A methionine on a β-strand, its flexible sulfur-bearing side chain offered to any partner, marks the site studied here on the Ig-like V-type domain of human immunoglobulin superfamily member 5.

Target sequence: NEVIEGPQNARVLKGSQARFNCTVSQGWKLIMWALSDMVVLSVRPMEPIITNDRFTSQRYDQGGNFTSEMIIHNVEPSDSGNIRCSLQNSRLHGSAYLTVQ

Starting minibinder: MSKKKLKKKKRKKQKKIARKIVRIFRRHFNNKRELRLLEVLFEAMDDDFMVEEFINYVRHLAKQVSPKVARELRRLLREIKKLM

Backbone model:
């Protein structure tokens, strides 16, 4: 399993939503989303593990690949930073930068 | 002892220490969702990358407990780190 396509950089207005996608191959067990190097949301095949309501997720299954979308609600300038999606059993990850203005 | 067998023994010891850390949070921590993520990271702890993710998350949670509990958590994290 591996990250096939990582998140893309985003510029968003304070108070709005930021969205980041991570597409992974079959056989994944755990996807971890990190903001500034701290995991804030994880996804197992059966359920997301959400630590607070500002970080939610959606899933899109298509053709054996899985896309996890992390949604950051009501963004603040302090949320600006590195966004990382990573997998258990893989050191390859996708990275992007969030700028909240 | 083979390199594979030594790594397995090291991981088992790390998981034993990590289980103590999880038990401490269960006793002293009221945020069920943050605790659930800690448990998921503990269950996924199968290589050095995942050990580092567990350590980082424990450090984050440790900011929310008493200084006495935080000191014990830091001691246990040092033991895990020695085995890396």
């Amino acid at each position: 399993n591996e990250v096939i396509e990582g998140p893309q950089n985003a510029r968003v207005l304070k108070g709005s939503q930021a969205r980041f996608n991570c597409t992974v191959s079959q056989g994944w067990k755990l996807i971890m989303w990190a903001l500034s190097d701290m995991v804030v949301l994880s996804v197992r095949p059966m359920e997301p593990i959400i630590t607070n309501d500002r970080f939610t997720s959606q899933r899109y299954d298509q053709g054996g690949n899985f896309t996890s979308e992390m949604i950051i609600h009501n963004v603040e300038p302090s949320d600006s930073g590195n966004i990382r999606c990573s997998l258990q059993n893989s050191r390859l990850h996708g990275s992007a930068y969030l700028t909240v203005q | 002892m083979s390199k594979k067998k030594l790594k397995k023994k090291k991981r088992k010891k790390q998981k034993k220490i990590a289980r103590k850390i999880v038990r401490i949070f269960r006793r002293h921590f009221n945020n069920k969702r943050e605790l659930r993520l800690l448990e998921v990271l503990f269950e996924a702890m199968d290589d050095d990358f995942m050990v580092e993710e567990f350590i980082n998350y424990v450090r984050h949670l440790a900011k929310q407990v008493s200084p006495k509990v935080a000191r014990e958590l830091r001691r246990l994290l040092r033991e895990i780190k020695k085995l890396m």

That methionine, target Met32, meets binder Leu41 in helix 2 and Met50 in helix 3. All structures and outcomes are computed rather than measured, with each effect on binding inferred from an assessment of the modelled interface. Every variant is made from the parent sequence, the best binder so far.

## Variant 1

With R33V+E34R+R36M in helix 2, computed binding goes down sharply. Binder Val33 keeps Arg33's contact with target Thr51 but cannot reproduce its salt bridge to Asp53. Binder Met36 trades a salt bridge with target Glu47 for packing against Ile49, while position 34 stays on target Thr51. Binder Glu43 also parts from target Arg44, so lost charge pairing is a plausible cause.

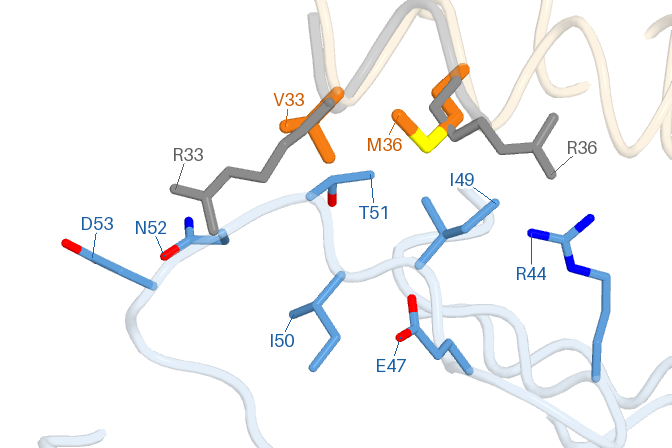
R33V and R36M near target Glu47, Ile49 and Asp53, with old side chains gray, new ones orange and target residues blue. Only one of the repeated predictions is pictured each time, with dashes for its possible hydrogen bonds; the discussion ignores those that don't recur across predictions.

## Variant 2

R36L+L37A+E53F sends computed binding far down. The variant cannot be placed reliably on the target, so only the old contacts offer clues. Binder Arg36 and Glu53 pair with target Glu47 and Arg84, which nonpolar replacements cannot do, and alanine is probably too small to cover target Val39, Ile49 and Thr51.

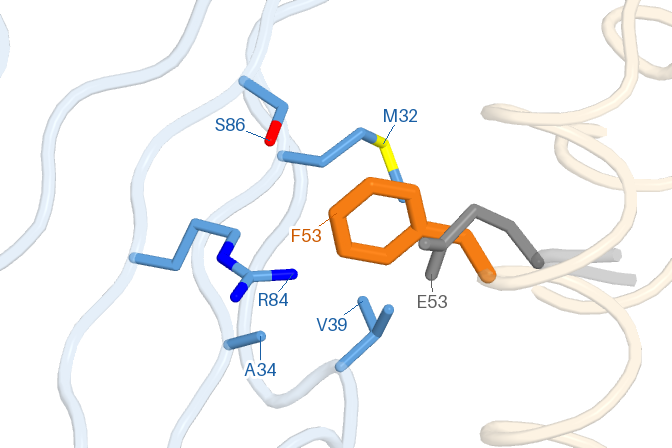
E53F beside target Met32, Arg84 and Ser86.

## Variant 3

For L37F+D47E+N56D, computed binding drops steeply, and no trustworthy complex emerges. Binder Asp47 and Asn56 only graze the target in the parent sequence. Phenylalanine may crowd target Val39 and Ile49, and the new aspartate may repel target Asp37, but both ideas are conjecture.

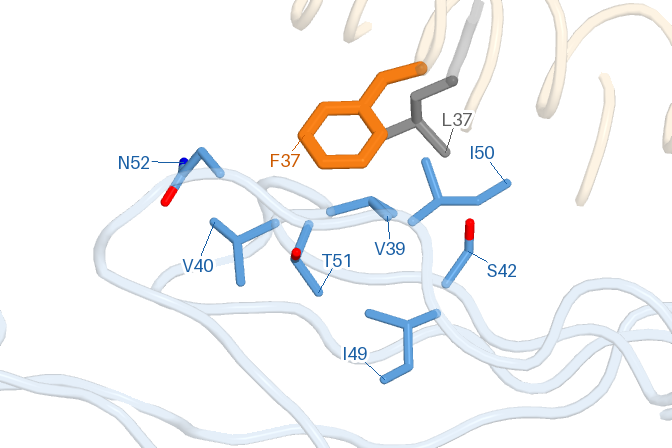
L37F among target Val39, Ser42, Ile49 and Thr51.

## Variant 4

L37M+D46Y+N56Y lowers computed binding. Binder Met37 extends its contacts along the target strand to Ser42, and binder Tyr56 rests on target Asp37 and Met38. However, target Gln88 loses its hydrogen bonds to binder loop position 46 and the Ala44 backbone, which may outweigh the added packing.

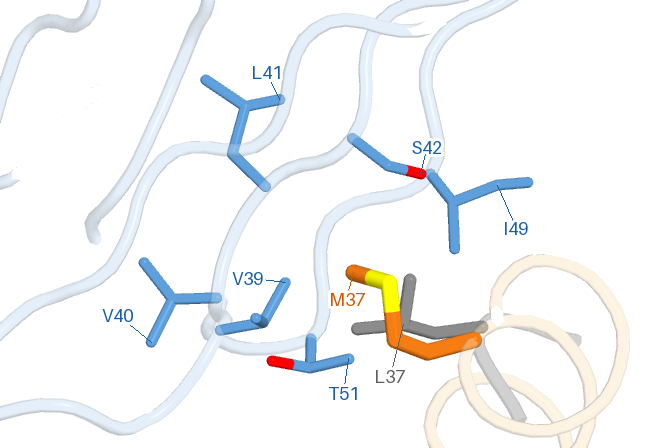
L37M against target Val39 to Ser42, Ile49 and Thr51.

## Variant 5

With L37Q+L38A+F49E, computed binding goes up. Binder Gln37 retains leucine's packing on target Val39, Ile49 and Thr51, and its amide adds a hydrogen bond to Ser42. This patch seems to suit a side chain with a nonpolar stem and a polar tip. Binder position 49 shifts from target Ser86 to Arg91, whose charge complements glutamate, while position 38 makes no lasting contact in either form. The contributions cannot be separated, and all three mutations enter the parent sequence.

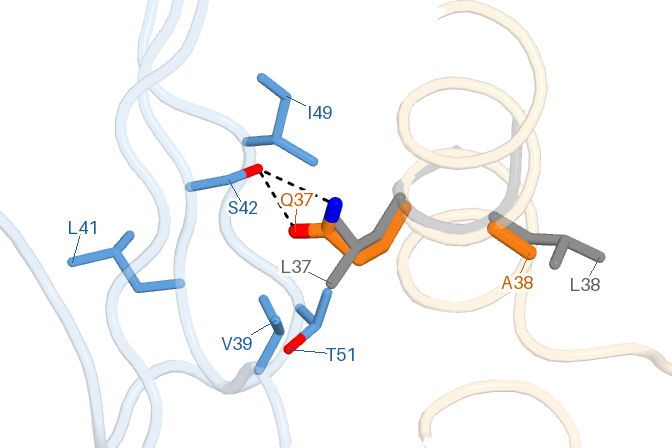
L37Q and L38A with target Val39, Ser42, Ile49 and Thr51.

## Variant 6

Q37I+E49F+H60N brings a large fall in computed binding. Binder Ile37 touches target Val39 and Val40, giving up Ile49, Thr51 and the Ser42 hydrogen bond. Binder Phe49 lies against target Ser90 and Arg91 without a complementary charge, and position 60 stays on target Met38. Losing the polar groups at 37 and 49 is a likely explanation.

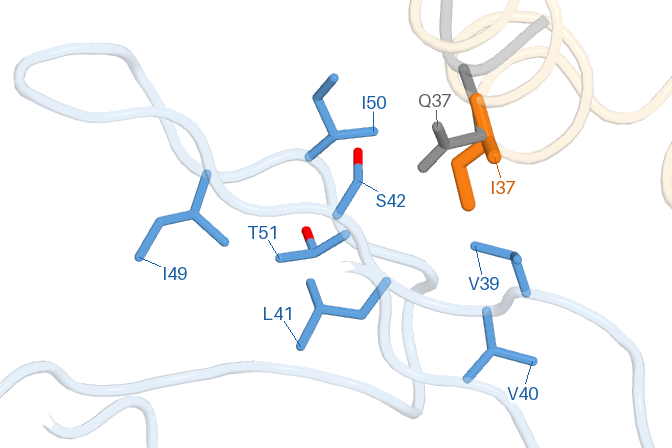
Q37I near target Val39, Val40 and Ser42.

## Variant 7

After R36D+E53Q+Y57L, computed binding is lower. Binder Asp36 removes a positive charge from beside target Arg44, and binder Leu57 settles on target Met38. Neutral Gln53, however, loses the salt bridge to target Arg84, and binder Glu43 loses its own to target Arg44. Binder Glu49 takes over the Arg84 pairing, apparently without making up the difference.

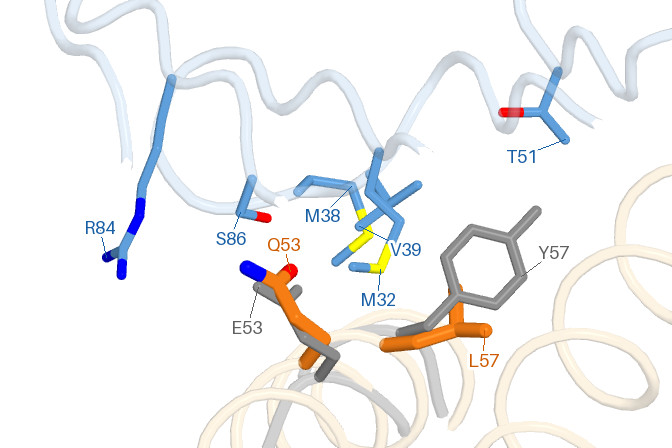
E53Q and Y57L facing target Met32, Met38, Val39 and Arg84.

## Variant 8

R33T+R36M+D46L takes computed binding a long way down. Binder Thr33 loses arginine's salt bridge to target Asp53 and its hydrogen bond to the Ile50 backbone. Binder Leu46 leaves the interface, where aspartate bonds to target Gln88 and Asn89, and the bond from binder Ala44 to Gln88 also disappears. Packing of binder Met36 on target Ile49 seems poor compensation.

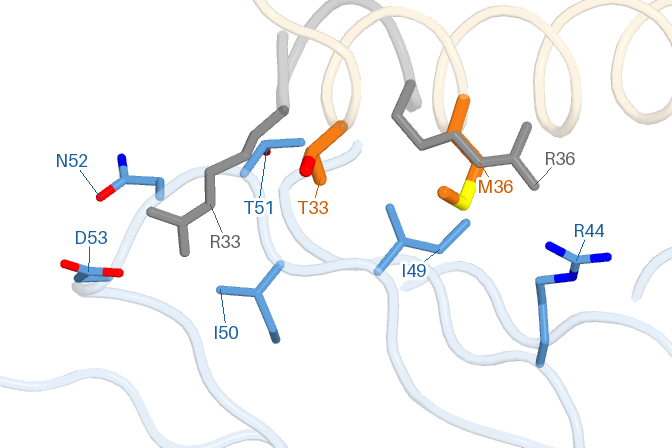
R33T and R36M alongside target Ile49, Ile50, Thr51 and Asp53.

## Variant 9

E34Y+D47S+H60A raises computed binding. Binder Tyr34 stays on target Thr51, and binder Ser47 gives up a hydrogen bond to target Asn89. In helix 3, binder Ala60 still touches target Met38, now joined by binder Tyr57 and Leu61. The smaller side chain may let its neighbours close around this methionine, although no mutation is tested alone. All three are carried into the parent sequence.

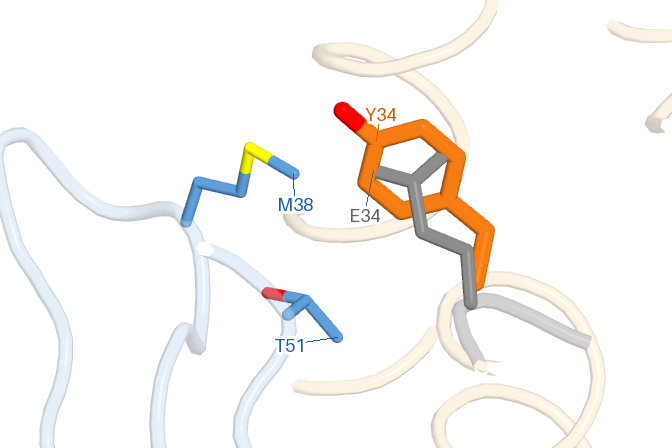
E34Y with target Met38 and Thr51.

## Variant 10

Under K5E+N56R+E72Q, computed binding goes down. Binder positions 5 and 72, in helices 1 and 4, have no stable target contact. Binder Arg56 touches target Asp37, as asparagine does, but brings positive charge close to target Arg84, suggesting repulsion.

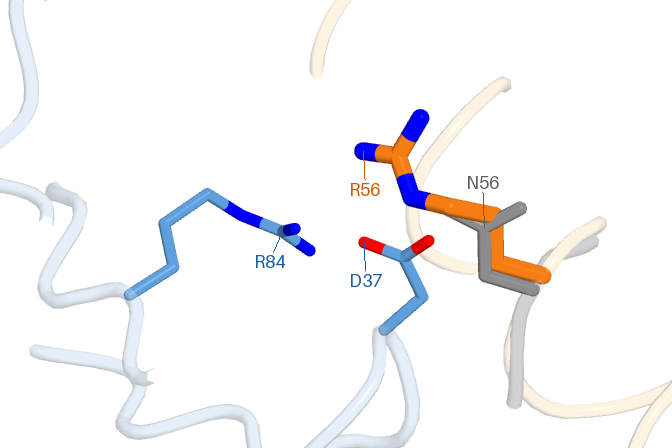
N56R near target Asp37 and Arg84.

## Variant 11

N56R+S66P+K82A also reduces computed binding. Binder positions 66 and 82 lie outside the interface, and Arg56 again approaches target Arg84. The same result with different accompanying mutations strengthens the case for repulsion without proving it.

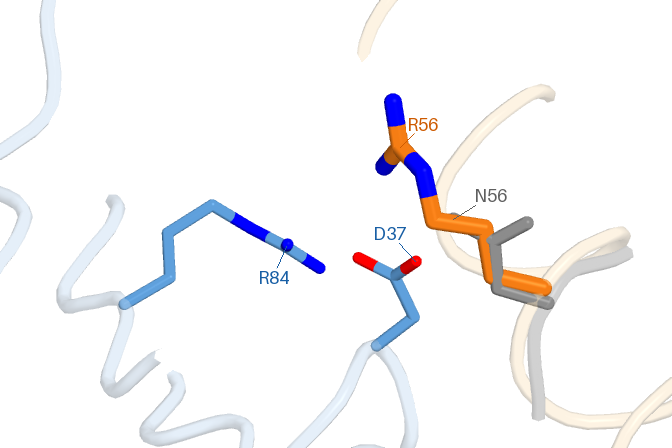
Target Asp37 and Arg84 beside N56R.

## Variant 12

With R36I+V40T+D46L, computed binding plunges, and the binder's placement becomes uncertain. In the parent sequence, binder Arg36 rests on target Ile49, Val40 on target Leu30 and Arg44, and Asp46 bonds to target Gln88. Adding a hydroxyl beside Leu30 while removing a hydrogen-bond acceptor from the loop may mismatch both surfaces.

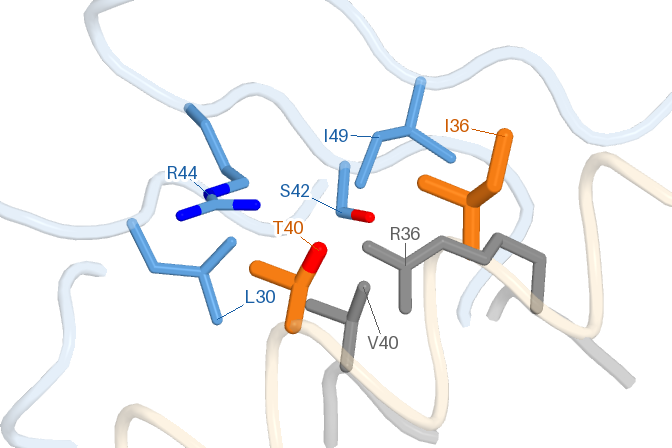
V40T and R36I near target Leu30, Arg44 and Ile49.

## Variant 13

R33G+N56R+Q64K moves computed binding down. Binder Gly33 loses contact with target Thr51 and Asp53, and glycine may also loosen helix 2. Binder Arg56 again sits near target Arg84, so either mutation could be responsible. Position 64 has no persistent target contact.

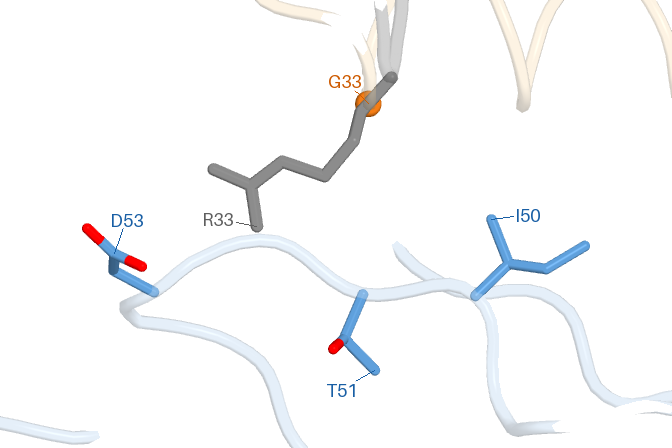
R33G opposite target Ile50, Thr51 and Asp53.

## Variant 14

For M50Q+A60T+L61F, all in helix 3, computed binding falls heavily, leaving no dependable model of the complex. Glutamine puts a polar group where binder Met50 covers target Met32 and Gln88. The bulkier residues at 60 and 61 may also disturb the fit around target Met38.

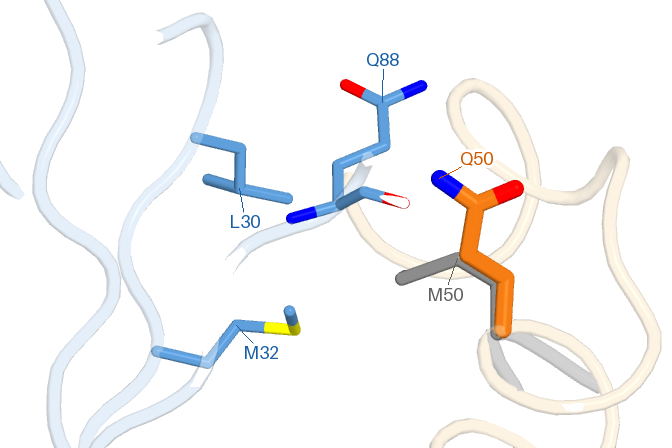
M50Q, superimposed on the parent pose, with target Leu30, Met32 and Gln88.

## Variant 15

D46F+N56Y+L61K drives computed binding sharply down. The new contacts cannot be read with confidence. Binder Phe46 cannot supply aspartate's hydrogen bond to target Gln88, Tyr56 would add bulk near target Asp37, and Lys61 would put charge against target Met38. Any of these could contribute.

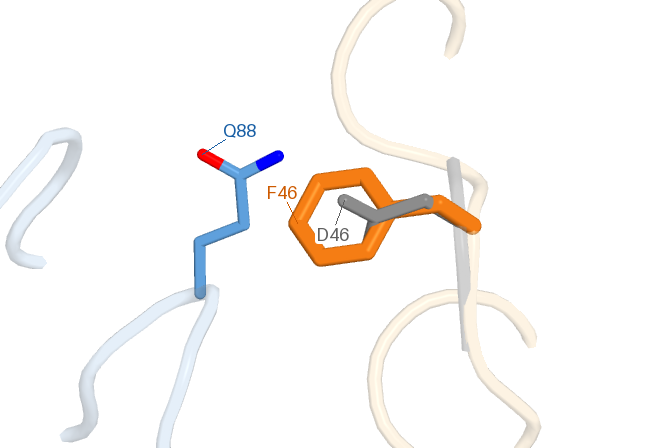
D46F, overlaid on the parent pose, beside target Gln88.

## Variant 16

With Q37L+V40Q+E53D, computed binding declines. The hydrogen bond to target Ser42 passes from binder position 37 to Gln40, suggesting that this bond alone is not enough. The shorter binder Asp53 keeps the salt bridge to target Arg84 but no longer reaches Met32 or Ser86, which may also cost it.

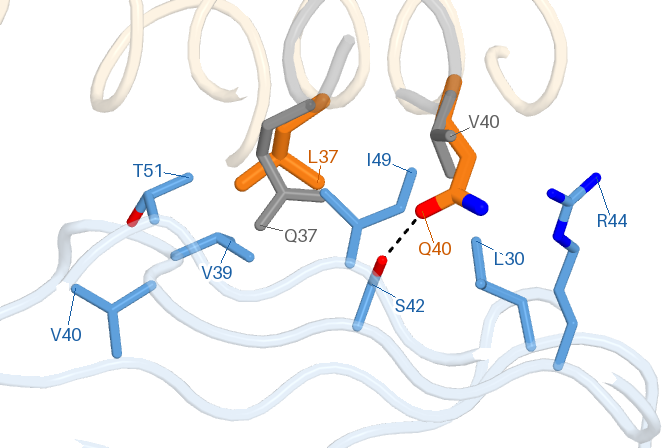
Q37L and V40Q among target Leu30, Val39, Ser42 and Ile49.

## What the predictions favor

The best design combines L37Q+L38A+F49E with E34Y+D47S+H60A, and its computed binding is far above that of the start.

Final sequence: MSKKKLKKKKRKKQKKIARKIVRIFRRHFNNKRYLRQAEVLFEAMDSDEMVEEFINYVRALAKQVSPKVARELRRLLREIKKLM

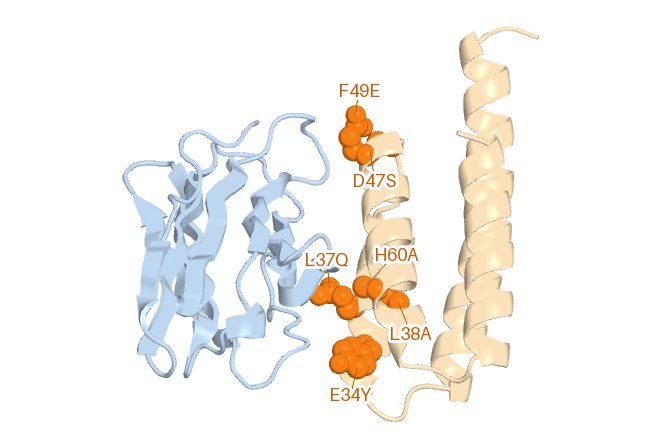
The final complex, with the target pale blue, the binder pale orange and side chains that differ from the start as orange spheres.

The predictions favor a hydrophobic centre bordered by matched polar groups, though each preference is inferred from combined mutations. Nonpolar binder residues at 40, 41 and 50 cover target Leu30, Met32 and Val39. A small residue at binder position 60, flanked by Tyr57 and Leu61, accommodates target Met38.

Around this centre, the models prefer binder Arg33 for target Asp53, Gln37 for target Ser42, and Glu49 for target Arg91. Binder Glu53 has the charge and length to reach target Arg84 and Ser86, while binder Asp46 and the Ala44 backbone hold target Gln88. The predictions argue against hydrophobic residues at binder positions 37 and 46, removing the charges at 33 and 53, polar substitutions in the central packing, and arginine at 56, close to target Arg84.